# An antibody Fv against a DUF4325 domain-containing protein

We start with an antibody Fv, a pair of heavy and light variable domains, set against a DUF4325 domain-containing protein from Gammaproteobacteria.

The target sequence: MITRLVASLMKTLKIGSEFSKVPRGRYRTDGTASGERFREDFLRKRLSLLSAGEKLQIVIDDDVEGYGSSFLVEGFAGMVKYGYMHANELLSKIEIKIY

The starting design: VH: QVQLVESGGGVVQPGRSLRLSCAASGFTSNVYRMHWVRQAPGKGLEWVAVIKLRSGKKYYADSVKGRFTISRDNSKNTLYLQMNSLRAEDTAVYYCARATPLSIFLDIYIDIWGQGTMVTVSS VL: DIQMTQSPSTLSASVGDRVTITCRASQSVFEDLAWYQQKPGKAPKLLIYKADTLYSGVPLRFSGSGSGTEFTLTISSLQPDDFATYYCQQNFPPRTFGQGTKVEIK

The predicted pose of the binder on its target:
């Protein structure tokens, strides 16, 4: 019961298999694996599908050897920078798995 | 304190094998990305291999792929580099290294290095 | 692979001098660049990551700047402990290093 309830509150976005094996760059003009494209086409869409109390588990160690700093900043901090949500709201909705 | 100590280097003939060890202390190595980086005498640094913590996924430089194998023994907190079919151009000091997330956005950089072990491949 | 080229290869300087080392990438690496210091017979030490961020315990006389393809390491007032070889490293897989810049006493 409790294990199923915990699993039902977690949704998963695997960056490597769902977005790119080589995420890097800031804007769409930097390439197809940019932080802007990830934020606008993947992260925003997945966050909009969450029910109250759910979190999105972001798996970043899914066959991706490494990430560009600009990707991470523009992808995640861009949610706040462009006014999609407040920082506290974003932090309450995501859980990042690195390893 | 956090420390990496390499061992197993030596002088070998081309075509032979060596296994390098890297003993970690002061931290649990299986929760970090662990690397081997080498430096030929009088030359610069060259990345060789990485093993990821949870998946155990391994990546290699093209110059060593198919010949070298990175591995670890979690019960001994020790990283290994098995080096087969050694060539003269493999002559180098081999460093064991730890990569750590260094920012709020989890940028992962190599930050802790061992003192290295020398491998000489010569006839 | 992304090639990293440092200049100069060797630099002679005196204690107190301002030292500048340049690193150029064959294609944009954005801000994904680190600088390392290495003394003879010793392992490298991380100085700067993400182009401009000092690693813990690194003296404030070190600074980094740049993005894209051009990066600079600056030592504002060279100290005796700073005579070493410096390497840049682009941090996107596969990681590649510059060939090094040796800073020698004049």
């Amino acid at each position: 019961m409790i294990t199923r309830l915990v699993a039902s509150l977690m949704k998963t976005l695997k960056i490597g298999s769902e977005f790119s094996k080589v995420p890097r760059g800031r804007y769409r003009t930097d390439g197809t694996a940019s932080g802007e494209r990830f934020r606008e086409d993947f992260l925003r869409k997945r966050l909009s599908l969450l029910s109250a109390g759910e979190k999105l588990q972001i798996v970043i160690d899914d066959d991706v050897e490494g990430y560009g700093s600009s990707f991470l900043v523009e992808g995640f901090a861009g949610m706040v920078k462009y006014g999609y949500m407040h920082a506290n709201e974003l932090l309450s909705k995501i859980e990042i798995k690195i390893y | 304190q956090v420390q990496l100590v390499e061992s197993g280097g030596g002088v070998v003939q081309p075509g032979r094998s060596l296994r390098l060890s890297c003993a970690a202390s002061g931290f649990t190595s299986n929760v970090y990305r662990m690397h081997w980086v080498r430096q030929a005498p009088g030359k610069g640094l060259e990345w060789v291999a990485v093993i990821k913590l949870r998946s155990g996924k391994k990546y290699y430089a093209d110059s060593v792929k198919g010949r070298f194998t990175i591995s670890r023994d979690n019960s001994k907190n020790t990283l290994y580099l098995q080096m087969n079919s050694l060539r003269a151009e493999d002559t180098a000091v081999y460093y064991c290294a730890r990569a750590t997330p260094l920012s709020i956005f989890l940028d992962i950089y190599i930050d802790i290095w061992g003192q290295g072990t020398m491998v000489t491949v010569s006839s | 692979d992304i090639q990293m080229t440092q200049s100069p290869s060797t630099l002679s300087a005196s204690v107190g001098d301002r030292v500048t080392i340049t690193c150029r990438a064959s294609q944009s690496v954005f801000e994904d660049l680190a600088w390392y210091q290495q003394k003879p017979g010793k392992a490298p030490k991380l100085l700067i990551y993400k182009a401009d961020t000092l690693y813990s315990g690194v003296p404030l006389r070190f600074s980094g700047s740049g993005s894209g393809t051009e990066f600079t390491l600056t030592i504002s007032s060279l100290q005796p402990d700073d005579f070493a070889t410096y390497y840049c490293q682009q941090n996107f897989p596969p990681r590649t290093f510059g060939q090094g810049t040796k800073v020698e006493i004049k």

Every structure and binding outcome here comes from computation, not experiment. Binder residues carry H: or L: for their chain and are numbered sequentially along it. Residues without a prefix belong to the target.

The Fv straddles the target loop running from I60 to G68 and the helix that follows. H:K52, H:K57 and L:R95 form salt bridges with D61, D63 and E65, respectively, while H:F105 rests on a hydrophobic patch around L72. The light chain meets S69 and reaches a second loop around R24 and R26. Each candidate is built on the current lead and compared with it.

## Around E65 and the hydrophobic patch

We begin with three replacements together: H:R54Y, H:Y59W and L:E31D. H:R54 has no lasting contact, H:Y59 leans on E65, and L:E31 pairs with R26 and hydrogen-bonds to S70. This variant is thought to leave the binder less able to bind. No reliable pose emerges. The shorter aspartate might struggle to reach R26, but we cannot single out any replacement.

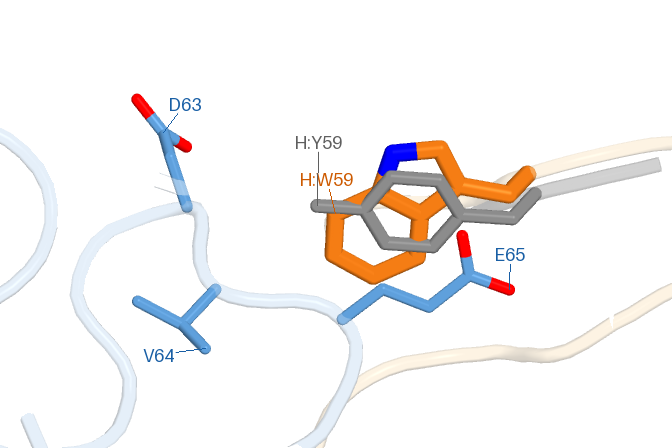
H:Y59W beside D63, V64 and E65, with the old side chain gray, the new one orange and target residues blue. Each close-up shows one of several predicted models, with close polar atoms joined by dashes; the text follows the consensus of the predictions, so the two can differ.

Next is H:F105L, in CDR-H3, where the phenylalanine touches L72, V73 and A77. Binding is expected to stay level with the current lead. Leucine keeps only L72, and H:K52 loses its hold on D61. In this pose, a smaller hydrophobic group apparently suffices.

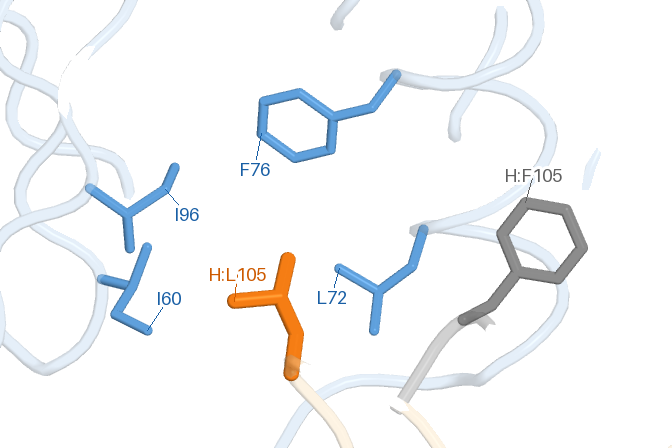
H:F105L with I60, L72, F76 and I96, the old binder overlaid on the new pose.

Its neighbour only grazes L72, and H:L106G removes that side chain. Predicted binding is on par with the lead. Glycine brushes S69 and L72. H:L102 gains I60 and D61, and H:I104 gains F76, while H:F105 loses L72, so the loop may simply be trading contacts.

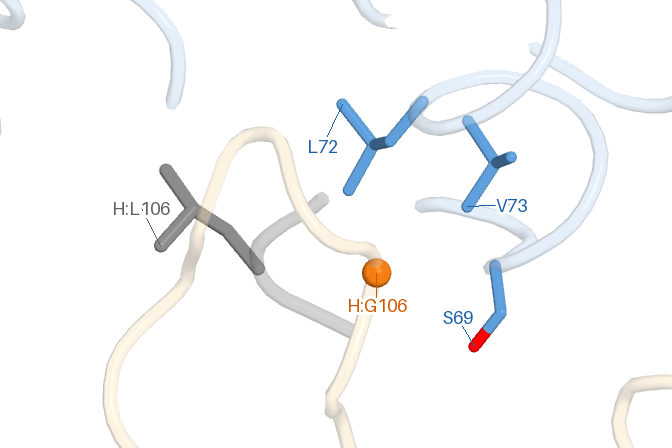
H:L106G near S69, L72 and V73, the old binder overlaid on the new pose.

H:Y59D puts an acid in place of the ring lying against E65. This should leave the binder about as able to bind as before. Aspartate finds no stable partner, the pose shifts, and H:K52 swaps its salt bridge from D61 to E65. Perhaps that compensates, or the tyrosine was contributing little.

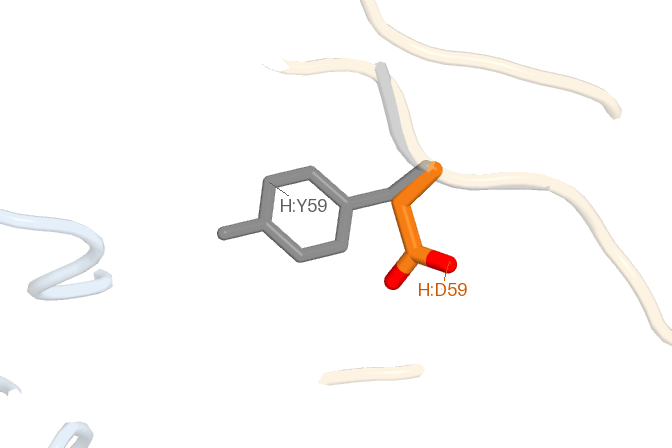
H:Y59D, the old binder overlaid on the new pose, with no target residue near enough to draw.

Now consider L:F30Y, L:E31D and L:R95Y together. L:F30 touches R24, G25, D30 and S70, while L:E31 and L:R95 form salt bridges with R26 and E65. Binding is expected to fall sharply, and the complex has no dependable pose. Disturbing two charge pairs is a plausible cause, though the replacements cannot be separated. The starting design remains our lead.

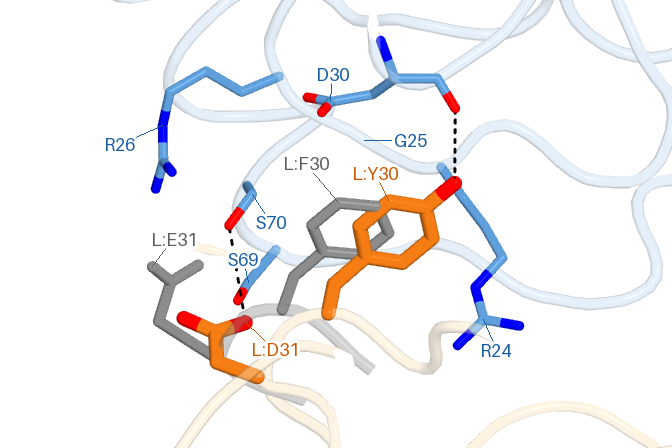
L:F30Y and L:E31D with R24, G25, R26, D30, S69 and S70.

## CDR-H2 and the acidic loop

This candidate combines H:R54Y, H:S55D and H:Y59W. Beforehand, H:R54 has no regular partner, H:S55 skims D61, and H:Y59 rests on E65. Predicted binding is stronger, and we carry all three forward as the new lead.

H:Y54 reaches Y99, H:W59 lies against E65, and H:K52 moves its backbone hydrogen bond from V64 to D61. Oddly, H:D55 sits near the like-charged D63. The rings may add useful packing, but credit belongs to the set. Both also appeared in our first candidate, which suggests that its trouble came from having L:E31D, lacking H:S55D, or both.

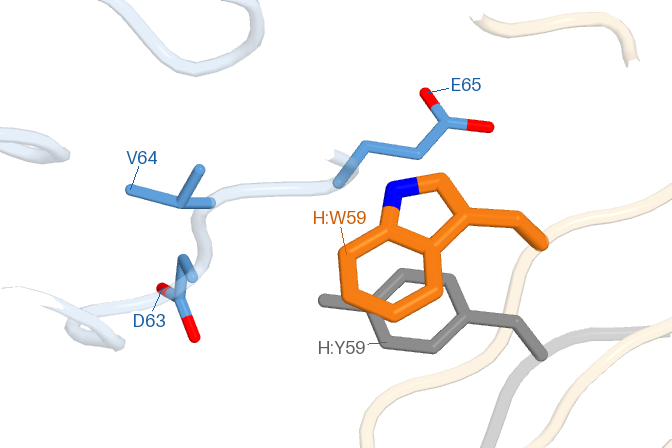
H:Y59W alongside D63, V64 and E65.

H:Y54H changes the ring that meets Y99. The binder is thought to remain just as able to bind. Histidine keeps the contact, so either ring seems adequate. The lead retains tyrosine.

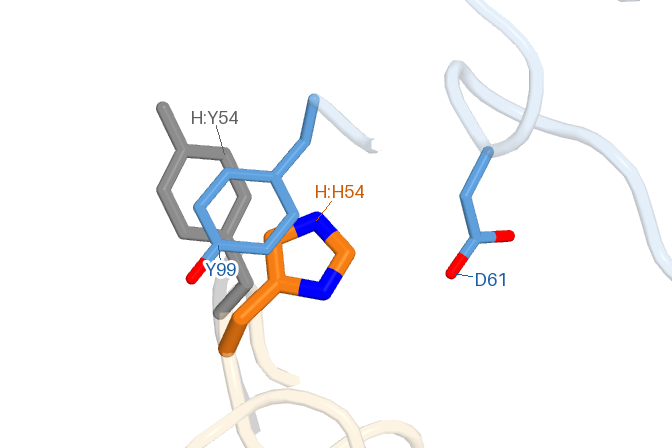
H:Y54H with D61 and Y99.

## Around S69 and L72

H:D107I replaces an aspartate that originally hydrogen-bonded to S69 but has no persistent contact in the current lead. Binding is expected to increase, and this becomes our lead. Isoleucine settles against S69 and L72, H:F105 gains I60 and I96, and H:L106 forms a backbone hydrogen bond with Y67. A nonpolar side chain probably suits this spot because it covers L72 without the cost of burying a charge.

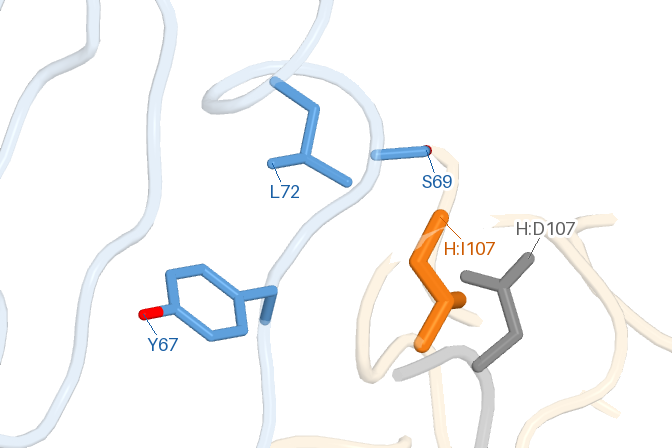
H:D107I with Y67, S69 and L72.

In CDR-L1, L:V29T alters a residue with no sustained target contact. Modelled binding matches the lead. Threonine, similar in shape, also stays clear of the target, which likely explains the indifference. We keep valine.

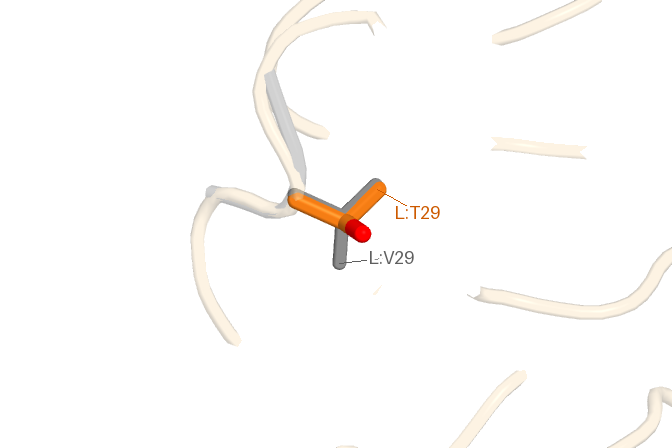
L:V29T, with no target residue close enough to show.

L:K50Y, in CDR-L2, replaces a lysine lying against S69. The binder is predicted to be less able to bind. Tyrosine still touches S69, and some contacts appear elsewhere, but H:F105 loses I60 and I96, and H:L106 loses I60. The rigid ring may nudge CDR-H3 away from its hydrophobic seat.

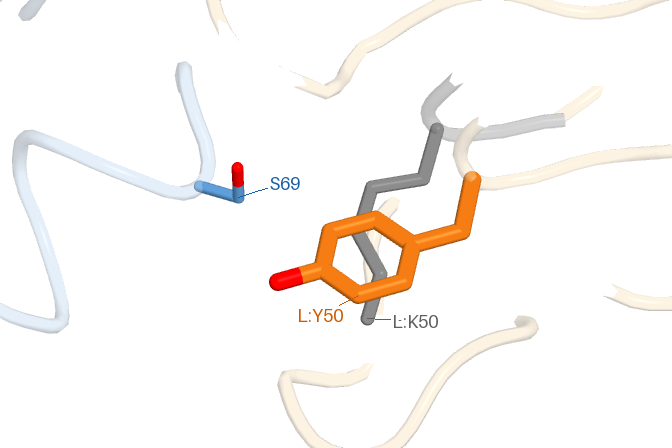
L:K50Y next to S69.

We return to H:F105L, with the phenylalanine now touching I60, L72, F76 and I96. This time, binding is expected to decrease. Leucine holds I60 and I96 but misses L72 and F76. The same replacement was neutral earlier, so the larger ring seems to matter once it is positioned to span this patch.

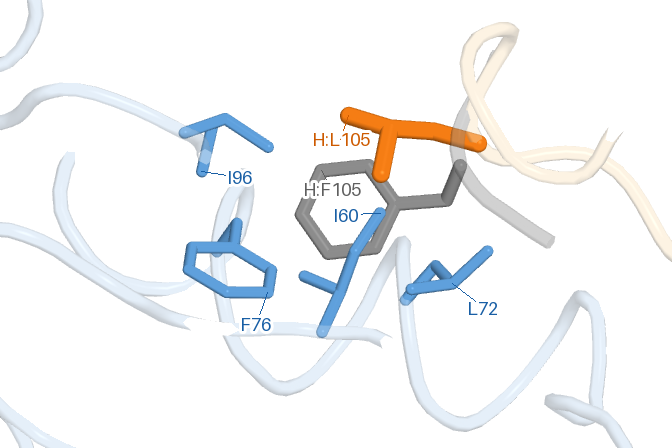
H:F105L among I60, L72, F76 and I96.

H:Y109W enlarges a CDR-H3 residue that has no consistent contact with the target. Computed binding is much stronger, and we adopt this as the lead. Yet tryptophan only grazes S69. Elsewhere, H:K52 takes over the D63 salt bridge from H:K57 and gains Y99, H:W59 reaches D63, and H:F105 leaves I60 and L72. Direct contact hardly explains the gain; the larger ring may reshape the loop or its seating.

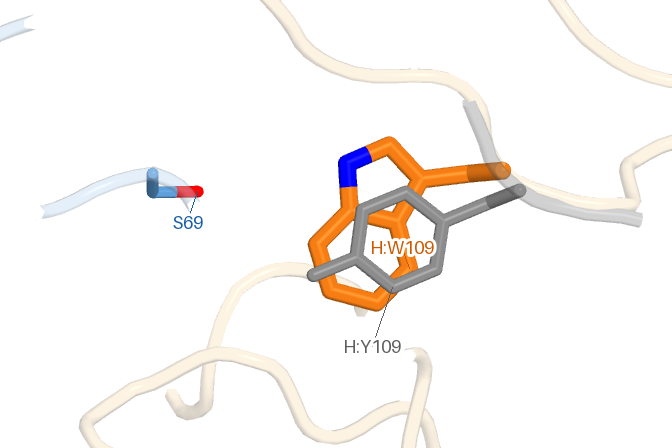
H:Y109W near S69.

H:I107D restores the original aspartate where isoleucine now touches Y67, G68 and L72. The binder is thought to be far less able to bind. Aspartate rests on Y67 and hydrogen-bonds to its backbone, but G68 and L72 are lost, as is the contact between L:E31 and S69. In both directions, then, this position appears to favor nonpolar packing over an acid.

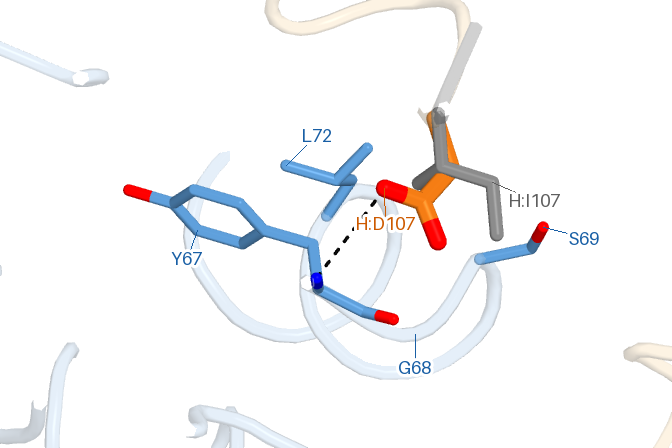
H:I107D with Y67, G68, S69 and L72.

## Along the stretch from D63 to S69

H:W59Y is another reversion, at a tryptophan that spans D63, V64 and E65. Binding is expected to drop steeply. Tyrosine keeps E65 and hydrogen-bonds to D63, but H:K52 loses its packing on D61 and Y99 and its D63 salt bridge. Tyrosine and aspartate were interchangeable here earlier, so the benefit probably lies in tryptophan's broad face, which covers the loop and may steady H:K52.

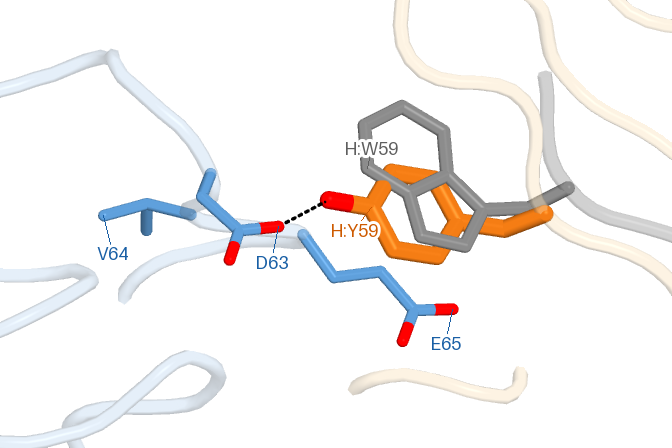
H:W59Y against D63, V64 and E65.

Now take L:E31D, L:D32R and L:P93K together. L:E31 pairs with R26 and touches S69. L:D32 sits against G68 and S69, hydrogen-bonding to the serine's side chain and backbone, and L:P93 rests on E65 and G66. Predicted binding is far weaker, with no trustworthy pose. Two long, positive side chains may crowd this closely fitted surface, but blame cannot be assigned individually.

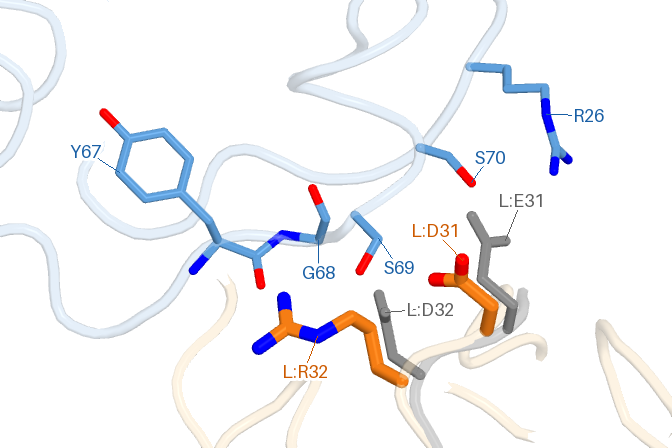
L:D32R and L:E31D with R26, Y67, G68, S69 and S70, the variant overlaid on the earlier design's pose.

H:D55S removes the negative charge next to D63. This is thought to leave the binder much less able to bind. Serine just brushes D63. H:K52 loses Y99 and H:L102 loses I60 and D61, although H:F105 and H:L106 gain hydrophobic contacts. Relieving repulsion would ordinarily help, and the local contacts do not explain the result. Aspartate might organize CDR-H2 or its nearby lysines.

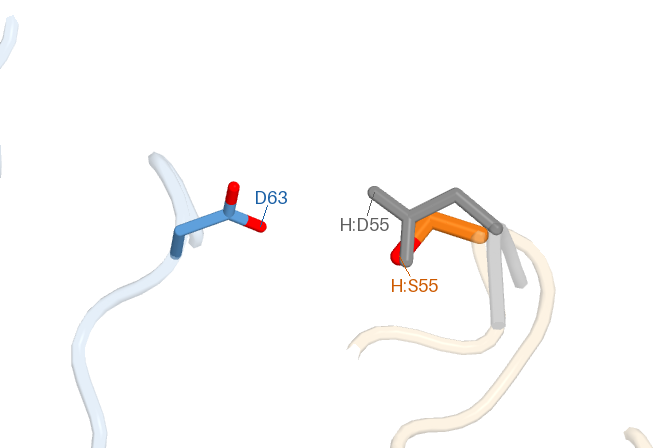
H:D55S beside D63.

L:D32Y replaces the aspartate that nestles against G68 and hydrogen-bonds to S69. Binding is expected to decrease greatly, and no convincing pose is found. Here the position is changed alone. The likely reason, which would also fit the earlier arginine, is that a bulky side chain cannot reproduce aspartate's compact hydrogen bonding at the start of the helix.

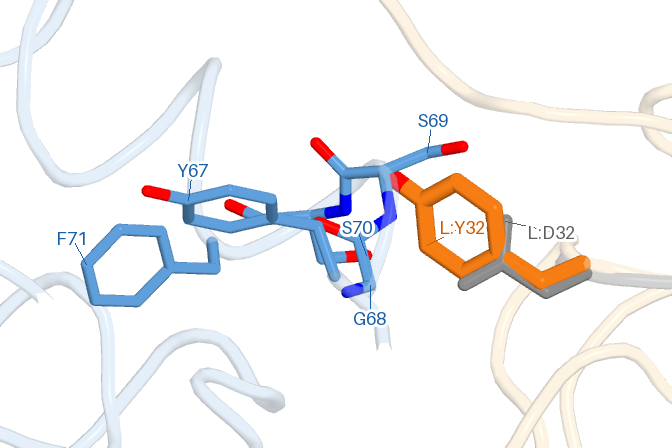
L:D32Y with Y67, G68, S69, S70 and F71, the variant overlaid on the earlier design's pose.

L:P93I changes the CDR-L3 proline resting on E65 and G66. Modelled binding is far weaker than the lead's. Isoleucine keeps E65 but loses G66. Despite new contacts with I98 and S69 elsewhere, H:K57 and H:W59 lose their packing on D63, and H:K52 loses Y99. Proline's compact, rigid ring probably maintains a loop shape that suits both chains.

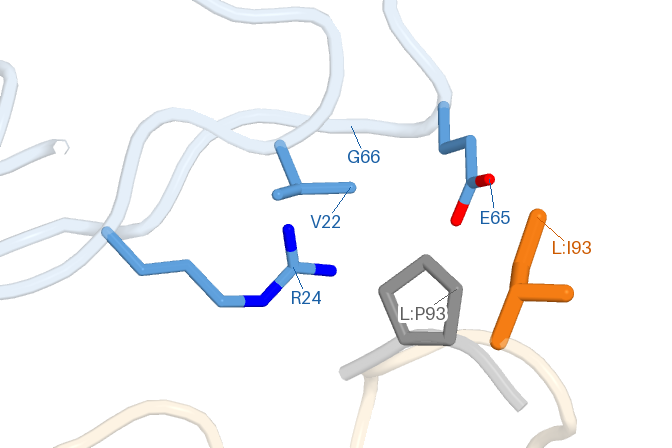
L:P93I with V22, R24, E65 and G66.

## What this target wants

The best design overall carries H:R54Y, H:S55D, H:Y59W, H:D107I and H:Y109W, with the light chain unchanged. It is predicted to bind much more strongly than the start, and its interface is modelled with confidence.

Its sequence: VH: QVQLVESGGGVVQPGRSLRLSCAASGFTSNVYRMHWVRQAPGKGLEWVAVIKLYDGKKWYADSVKGRFTISRDNSKNTLYLQMNSLRAEDTAVYYCARATPLSIFLIIWIDIWGQGTMVTVSS VL: DIQMTQSPSTLSASVGDRVTITCRASQSVFEDLAWYQQKPGKAPKLLIYKADTLYSGVPLRFSGSGSGTEFTLTISSLQPDDFATYYCQQNFPPRTFGQGTKVEIK

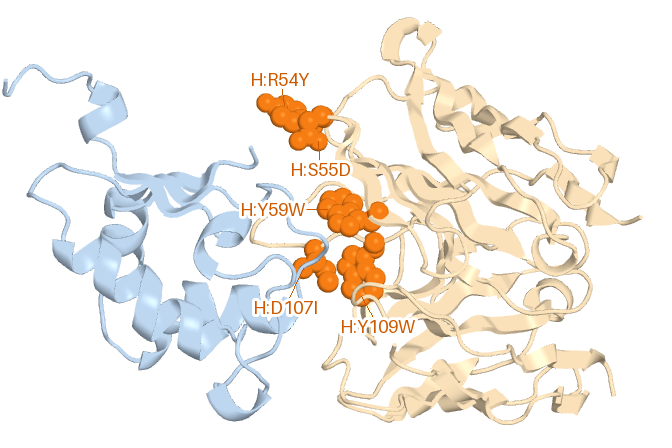
The whole final complex, with the target pale blue, the binder pale orange and side chains that differ from the start as orange spheres.

Along the acidic loop, the predictions favor tryptophan at H:59, covering D63 through E65. Beside it, the basic H:R33 and H:K52 pair with D61, and H:K52 also with D63, though neither was varied. Tyrosine or histidine serves at H:54 against Y99.

On the hydrophobic side, they favor isoleucine at H:107 against Y67, G68 and L72, with H:L102 and H:I104 covering I60. Phenylalanine at H:105 is the safer choice, although its contacts vary with the pose. Aspartate at H:55 and tryptophan at H:109 are strongly favored for reasons that direct contacts leave unexplained.

In the light chain, the predictions favor a compact aspartate at L:32 for S69, proline at L:93 over E65 and G66, and lysine at L:50. Keeping glutamate at L:31 opposite R26 is prudent, since every candidate that shortened it fared worse, though always alongside other replacements. What the predictions discourage is bulk at L:32, tyrosine at L:50, isoleucine at L:93, an acid at H:107, and a return to serine at H:55 or tyrosine at H:59.